# Nanobody variants against S-adenosylmethionine decarboxylase

The target is S-adenosylmethionine decarboxylase from a Candidatus Aenigmatarchaeota archaeon.

Target sequence: MRNISREYEKEATIVLYECAKFPKDFKEMIEILNNIAELANVRIVSYCEHQHSNGAKSLAAIVEESNINLSEWLEYNTFIVRISSCNPNSNFEKVKSYLEKRLECKESKIDERKVQLYLNK

Starting nanobody, numbered sequentially along the chain: DVQLVESGGGLVQAGGSLGLSCAASGTILNRSLMGWYRQAPGKQREMVATSINSNLRRYADSAKGRFTISRDNAKNTVYLQMNSLKPEDTAVYYCNYWRFSIDDPGEDYWGQGTQVTVSS

The two are predicted to dock like this:
Amino acid sequence: MRNISREYEKEATIVLYECAKFPKDFKEMIEILNNIAELANVRIVSYCEHQHSNGAKSLAAIVEESNINLSEWLEYNTFIVRISSCNPNSNFEKVKSYLEKRLECKESKIDERKVQLYLNK
Amino acid sequence: DVQLVESGGGLVQAGGSLGLSCAASGTILNRSLMGWYRQAPGKQREMVATSINSNLRRYADSAKGRFTISRDNAKNTVYLQMNSLKPEDTAVYYCNYWRFSIDDPGEDYWGQGTQVTVSS
């Protein structure tokens, strides 16, 4: 049996369906990223951005505790956020509530999981 | 309300340097974006450099390696050091503050601009 660490990683995938208000440019994508980081109680270290050939924007961030990813699916009016953090104080429900309001979606779903770490000794 | 005042523009020979500064009055949120944009005659305004929380900086490809943005939060001031200037850098340079919060979507504040002219 592996020895359980007190540390673990929390992951969440948040999918926002039927969004009426997508970010207009990467300035607004960065706004959303920073608000997510504040609500999840994580600190952004670096990020990169990419605009796909269909105009959809992607933004990936490294945070002190792990990472955050934002993806637009414009043809489906869908926005997807993936968050991982080893900060036990991260609150992904507040992130979901913020995104629902900011993107004006009709429905959203959140899937959370715990990634258990194990001691080597 | 936020007001932005740029300074440091002027005429410089190609290969020279200029330092721009932008003083902000009013309440500035530490995690909001500040940066520099420029607009040459007949062209759209374009990003030159931006900074979040003093440590995260982004540069346009045309600025990388030559320009440096820095931020002094104690003075509510953002700077743009421009080295190895080229005639193509000739433009009006604008300070920008993108103010946002969890409850309030972002809002632009712009300075009046400062002219930078690079002679060949």

All structures and outcomes here are computed predictions, not measurements.

## Variant 1

Q: The starting binder is the first reference. Its Gly106, in CDR3, makes a backbone hydrogen bond to target Glu31. Could G106I cost the binder some of its grip?

A: Yes, the predicted grip loosens greatly, and the change is dropped. Ile106 only grazes target Glu31, and binder Ser101 loses its backbone bond to target Asn35. A branched side chain probably disturbs how the loop lies against this target helix.

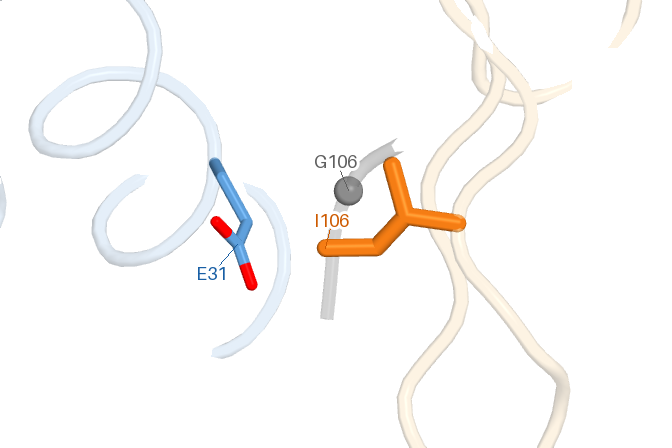
G106I beside target Glu31, with the old residue gray, the new one orange and the target blue. The close-ups each come from a single predicted structure, whose polar contacts are dashed; the description keeps to bonds found in a majority of the models.

## Variant 2

Q: Binder Asp104, in CDR3, hardly reaches target Glu31. Would D104L be a step backward?

A: No, the prediction is more like standing still, so the reference stays. Leu104 is just as peripheral, which suggests that the charge here matters little.

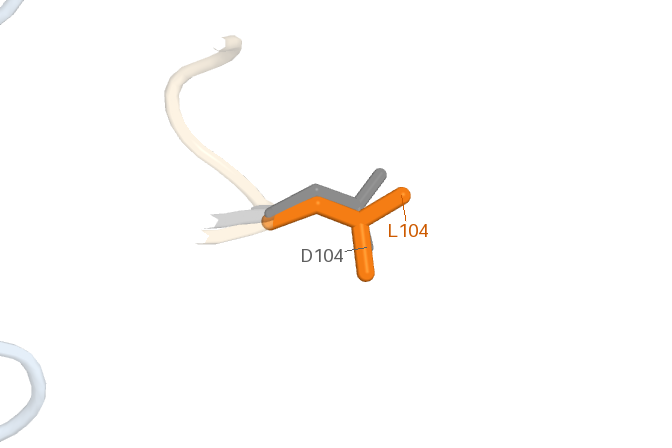
D104L, with no target residue near enough to draw.

## Variant 3

Q: Binder Leu33 in CDR1 grazes target Lys27 and Ile30. In CDR3, Phe100 rests against target Glu31, Asn34 and Asn35, and the Ser101 backbone bonds to that same Asn35. Is the combination of L33R, F100G and S101N predicted to improve on the reference?

A: No, it is a large predicted step backward and is discarded. No reliable binding pose emerges. Losing the aromatic ring or placing a positive charge near target Lys27 could be responsible, but the changes cannot be separated.

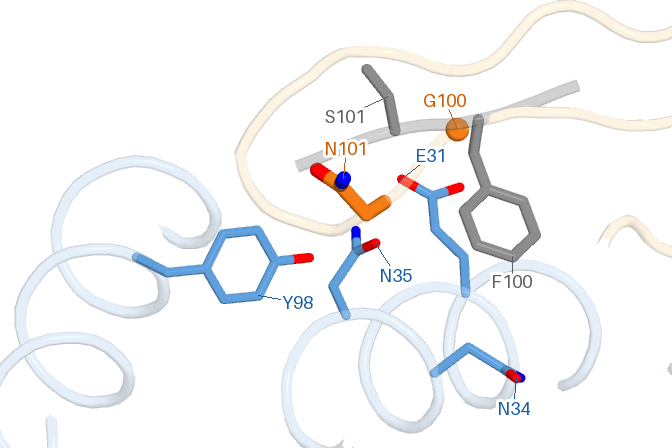
F100G and S101N laid onto the reference pose, near target Glu31, Asn34, Asn35 and Tyr98.

## Variant 4

Q: Binder Asp108, in CDR3, forms a salt bridge with target Lys27. Hypothetically, would D108Q make binding worse or better?

A: Far worse, by prediction, so Asp108 stays. The binder can no longer be placed on the target with confidence. Glutamine can hydrogen-bond but is neutral and longer, so the charge pair likely anchors the interface.

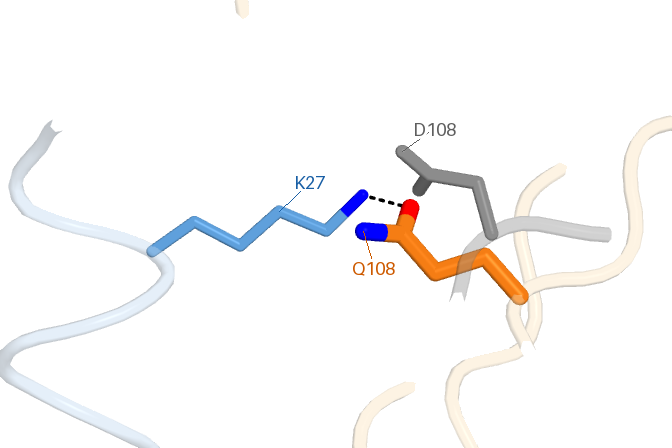
D108Q beside target Lys27.

## Variant 5

Q: Binder Gly106 still bonds through its backbone to target Glu31. What effect does G106A have on affinity?

A: Predicted affinity decreases, and glycine is retained. The backbone bond disappears, as does the packing of binder Phe100 on target Asn35. Alanine costs less than isoleucine, but even a methyl group seems to hinder the close approach or backbone shape that glycine allows.

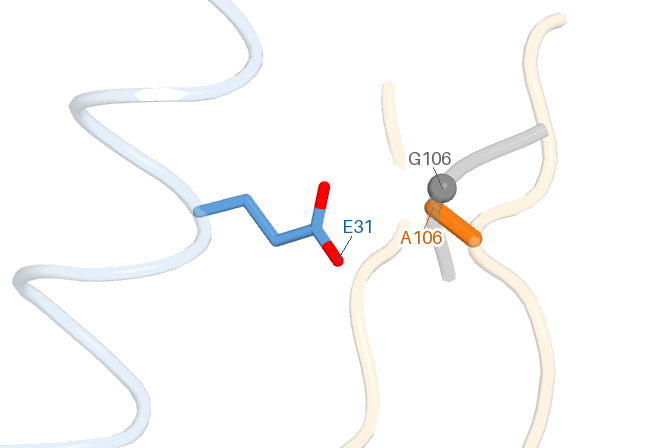
G106A beside target Glu31.

## Variant 6

Q: Binder Asp104 makes only glancing contact with target Glu31. How is binding affected by D104F?

A: Positively, in the prediction, and this becomes the reference. Phe104 itself scarcely meets the target, but neighboring Pro105 now packs against target Arg102. Since leucine brings no gain, the ring may act through loop shape rather than hydrophobicity alone.

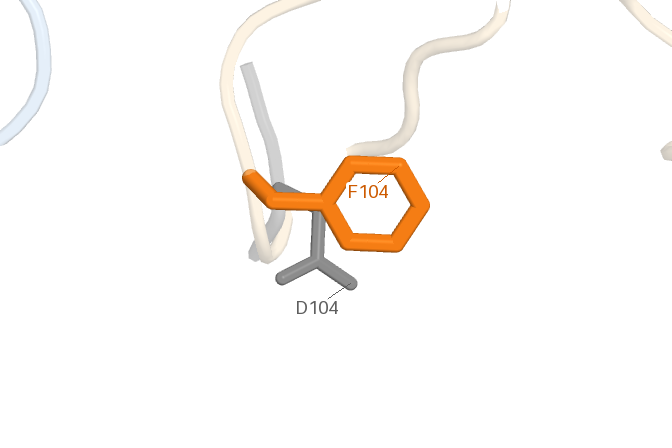
D104F, with no target residue within drawing range.

## Variant 7

Q: Binder Ile52, in CDR2, lies against target Asn34. Binder Trp98, in CDR3, covers target Lys27, Glu28 and Glu31 and hydrogen-bonds to the last. Could I52L with W98Y cost the binder some grip?

A: No, the modelled grip tightens, and both changes enter the reference. Leu52 shifts to target Ile30, while binder Tyr98 keeps the Lys27 contact and Glu31 bond. Binder Leu33 gains packing on target Ile30 and binder Asn53 bonds to target Asn34, though the contact with target Arg102 goes. Better burial of hydrophobic Ile30 may explain the gain, but neither change can be credited alone.

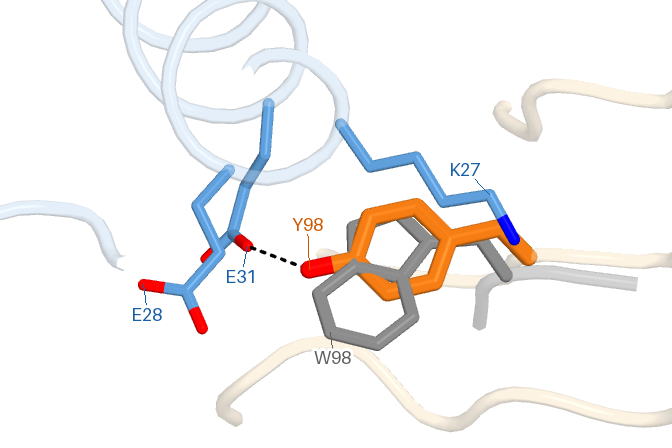
W98Y with target Lys27, Glu28 and Glu31.

## Variant 8

Q: Binder Arg58, in CDR2, leans on target Tyr47, bonds to its backbone and forms a salt bridge with target Glu49. Would R58N be a step backward?

A: No, predicted binding roughly stands still, and the reference is unchanged. Asn58 keeps only the packing against target Tyr47, so the salt bridge appears dispensable.

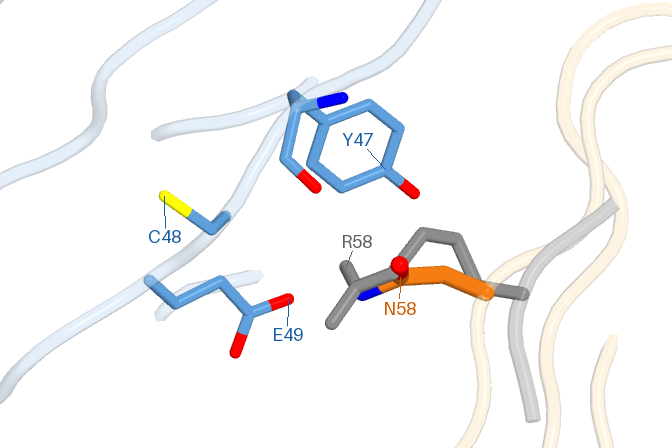
R58N with target Tyr47, Cys48 and Glu49.

## Variant 9

Q: Binder Leu56, in CDR2, lies along target Ile44, Val45, Ser46 and Tyr47. Binder Arg58 engages target Tyr47 and Glu49, and binder Phe104 brushes target Glu31. Are L56V, R58N and F104D together predicted to be an improvement?

A: Yes, an improvement is predicted, and this is the new reference. Val56 keeps all those contacts except Ser46, Asn58 both packs on target Tyr47 and bonds to its backbone, and Asp104 has no lasting contact. Binder Tyr98 and Ser101 gain contacts with target Glu31, while binder Ile102 leaves target Glu38 and Leu39. Shorter CDR2 side chains may seat the binder better, though no single change is shown to be the cause.

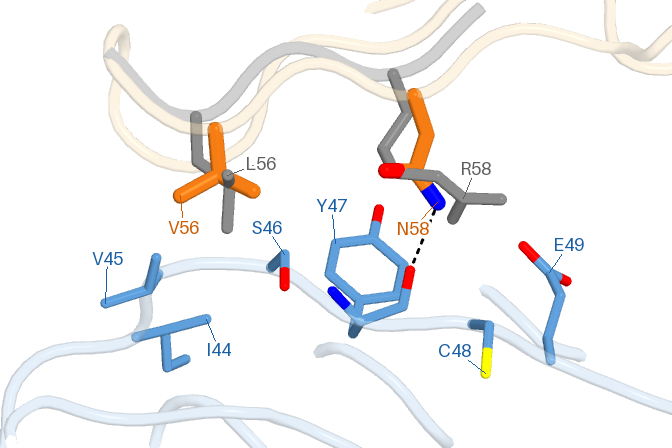
L56V and R58N along target residues Ile44 to Glu49.

## Variant 10

Q: Binder Tyr98 rests on target Lys27 and Glu31 and hydrogen-bonds to the latter. Would Y98N make binding worse or better?

A: Worse, as computed, so tyrosine stays. Asn98 hardly reaches target Lys27, and the bonds from binder Asn96 to target Lys27 and from binder Ser101 to target Glu31 vanish. Asparagine is probably too short to span the helix surface as an aromatic ring does.

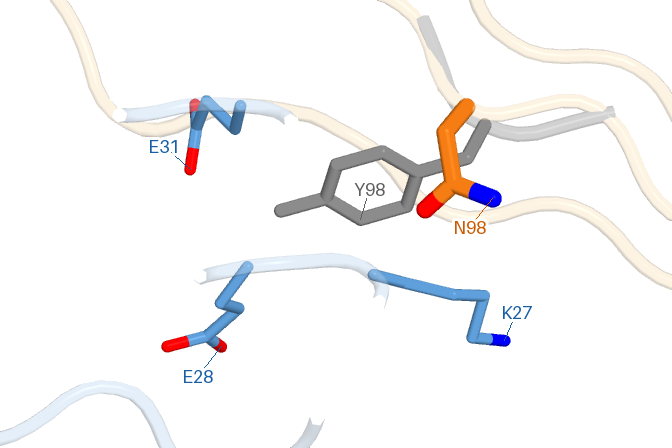
Y98N with target Lys27, Glu28 and Glu31.

## Variant 11

Q: Binder Ile28, in CDR1, has no consistent target contact, while Asn53, in CDR2, hydrogen-bonds to target Asn34. What do I28L and N53S do to affinity?

A: They have no discernible effect on predicted affinity and are not kept. Neither new residue holds a target contact, and binder Pro105 again meets target Arg102. The Asn53 bond seems either minor or offset.

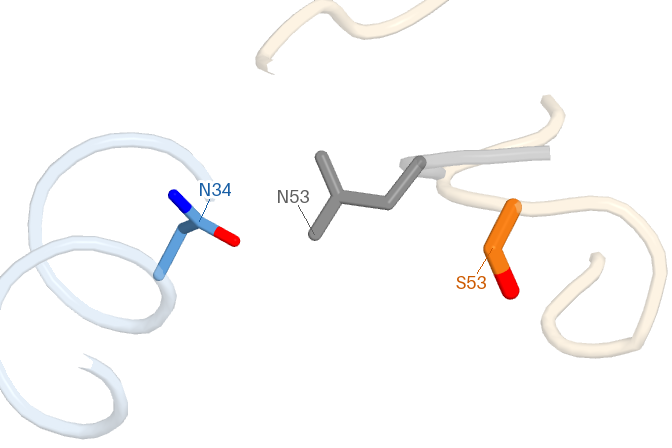
N53S beside target Asn34.

## Variant 12

Q: Binder Arg31, in CDR1, hydrogen-bonds to target Asn35 and forms a salt bridge with target Glu38. Binder Asn58 bonds to the backbone of target Tyr47. How is binding affected by R31K with N58L?

A: Negatively, in the prediction, and the reference stands. Lys31 only skims target Asn34 and Glu38. Leu58 moves onto target Phe26, Ile30 and Glu49, while binder Leu52 trades target Ile30, Ile44 and Tyr47 for Asn34. Lysine may lack arginine's reach across two partners, or Leu58 may displace Leu52; their effects are not separated.

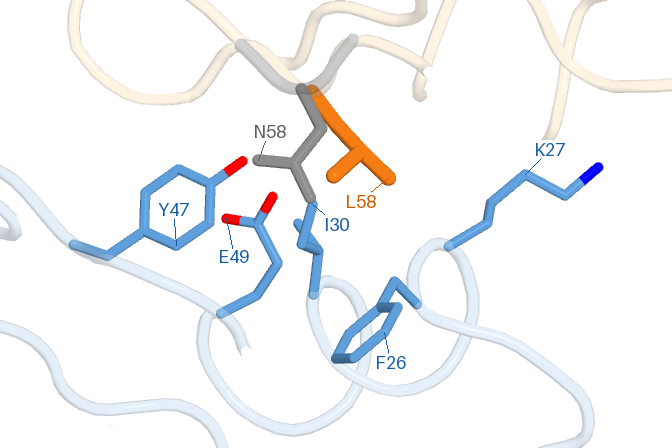
N58L, with the reference binder laid onto the new pose, near target Phe26, Lys27, Ile30, Tyr47 and Glu49.

## Variant 13

Q: Binder Ile102, in CDR3, sits against the target's Tyr98. Could I102Y cost some grip?

A: No, the expected grip stays about as before, and isoleucine remains. Tyr102 keeps that contact, adds packing on target Asn35 and Leu39, and hydrogen-bonds to target Glu38. The contacts do not explain why this brings no gain.

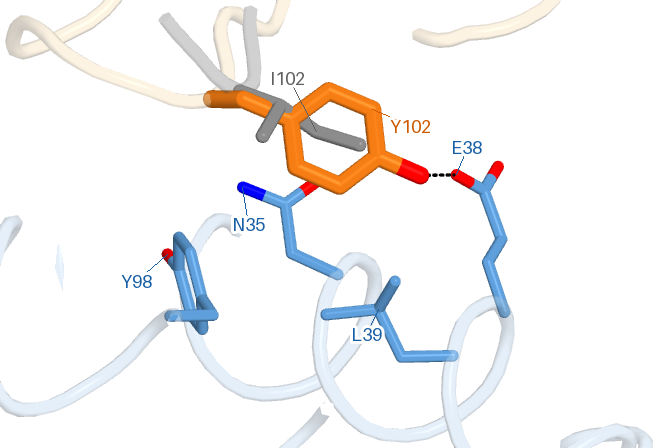
I102Y among target Asn35, Glu38, Leu39 and Tyr98.

## Variant 14

Q: Binder Phe100 lies across target Glu31 and Asn34. Would F100A be a step backward?

A: Yes, predicted binding worsens, so phenylalanine stays. Ala100 reaches only target Glu31. Binder Arg31 switches its hydrogen bonding from target Asn35 to Asn34, and binder Leu33 and Leu52 each lose some packing. The missing ring probably leaves a gap that rearrangement cannot make up for.

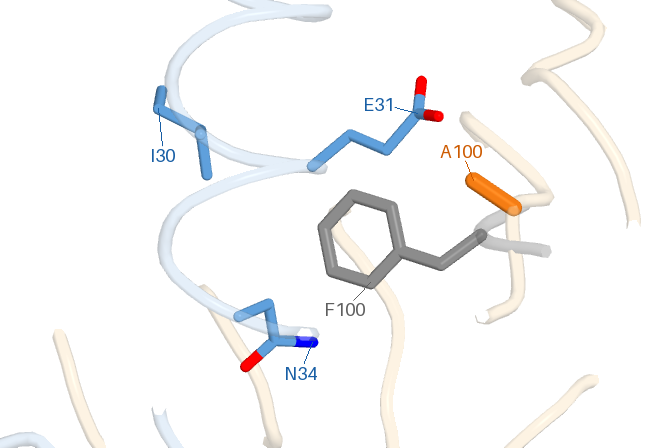
F100A with target Ile30, Glu31 and Asn34.

## Variant 15

Q: In the binder's CDR2, Asn53 bonds to target Asn34 and Ser54 has no stable contact. Is N53T with S54P predicted to improve on the reference?

A: No, the two are predicted to be roughly equal, and the reference stays. Neither new residue engages the target, and binder Leu52 slips off target Ile30. This again suggests that the Asn53 bond is optional.

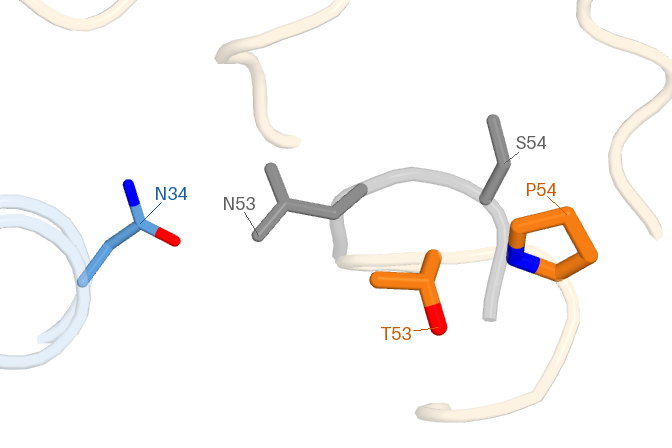
N53T and S54P near target Asn34.

## What this target wants from a binder

The best design is variant 9, predicted to bind far better than the start. It carries I52L, L56V, R58N and W98Y, with position 104 back at its original aspartate.

Final sequence: DVQLVESGGGLVQAGGSLGLSCAASGTILNRSLMGWYRQAPGKQREMVATSLNSNVRNYADSAKGRFTISRDNAKNTVYLQMNSLKPEDTAVYYCNYYRFSIDDPGEDYWGQGTQVTVSS

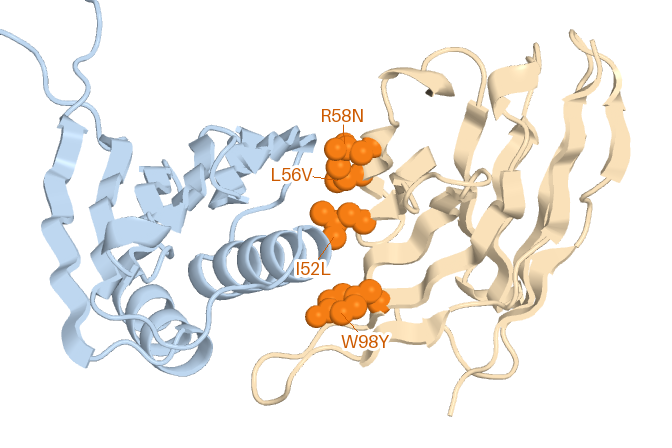
The final complex, with the target pale blue, the binder pale orange and side chains that differ from the start as orange spheres.

The predictions favor a CDR3 fitted closely to the target helix bearing Lys27, Glu31 and Asn35. On the binder, that means aspartate at 108 to pair with the lysine, glycine at 106 for a backbone bond, a hydrogen-bonding aromatic at 98 and phenylalanine at 100.

Around target Ile30 and the stretch from Ile44 to Tyr47, they favor aliphatic binder residues at 52 and 56 and a polar residue at 58 that can bond to the target backbone. Binder Arg31 seems worth keeping opposite target Glu38. These preferences rest mostly on combined changes.

Binder positions 28, 53, 54, 102 and 104 tolerate the substitutions tried. The predictions argue against neutralizing 108, adding a side chain at 106, or replacing the rings at 98 and 100 with small residues.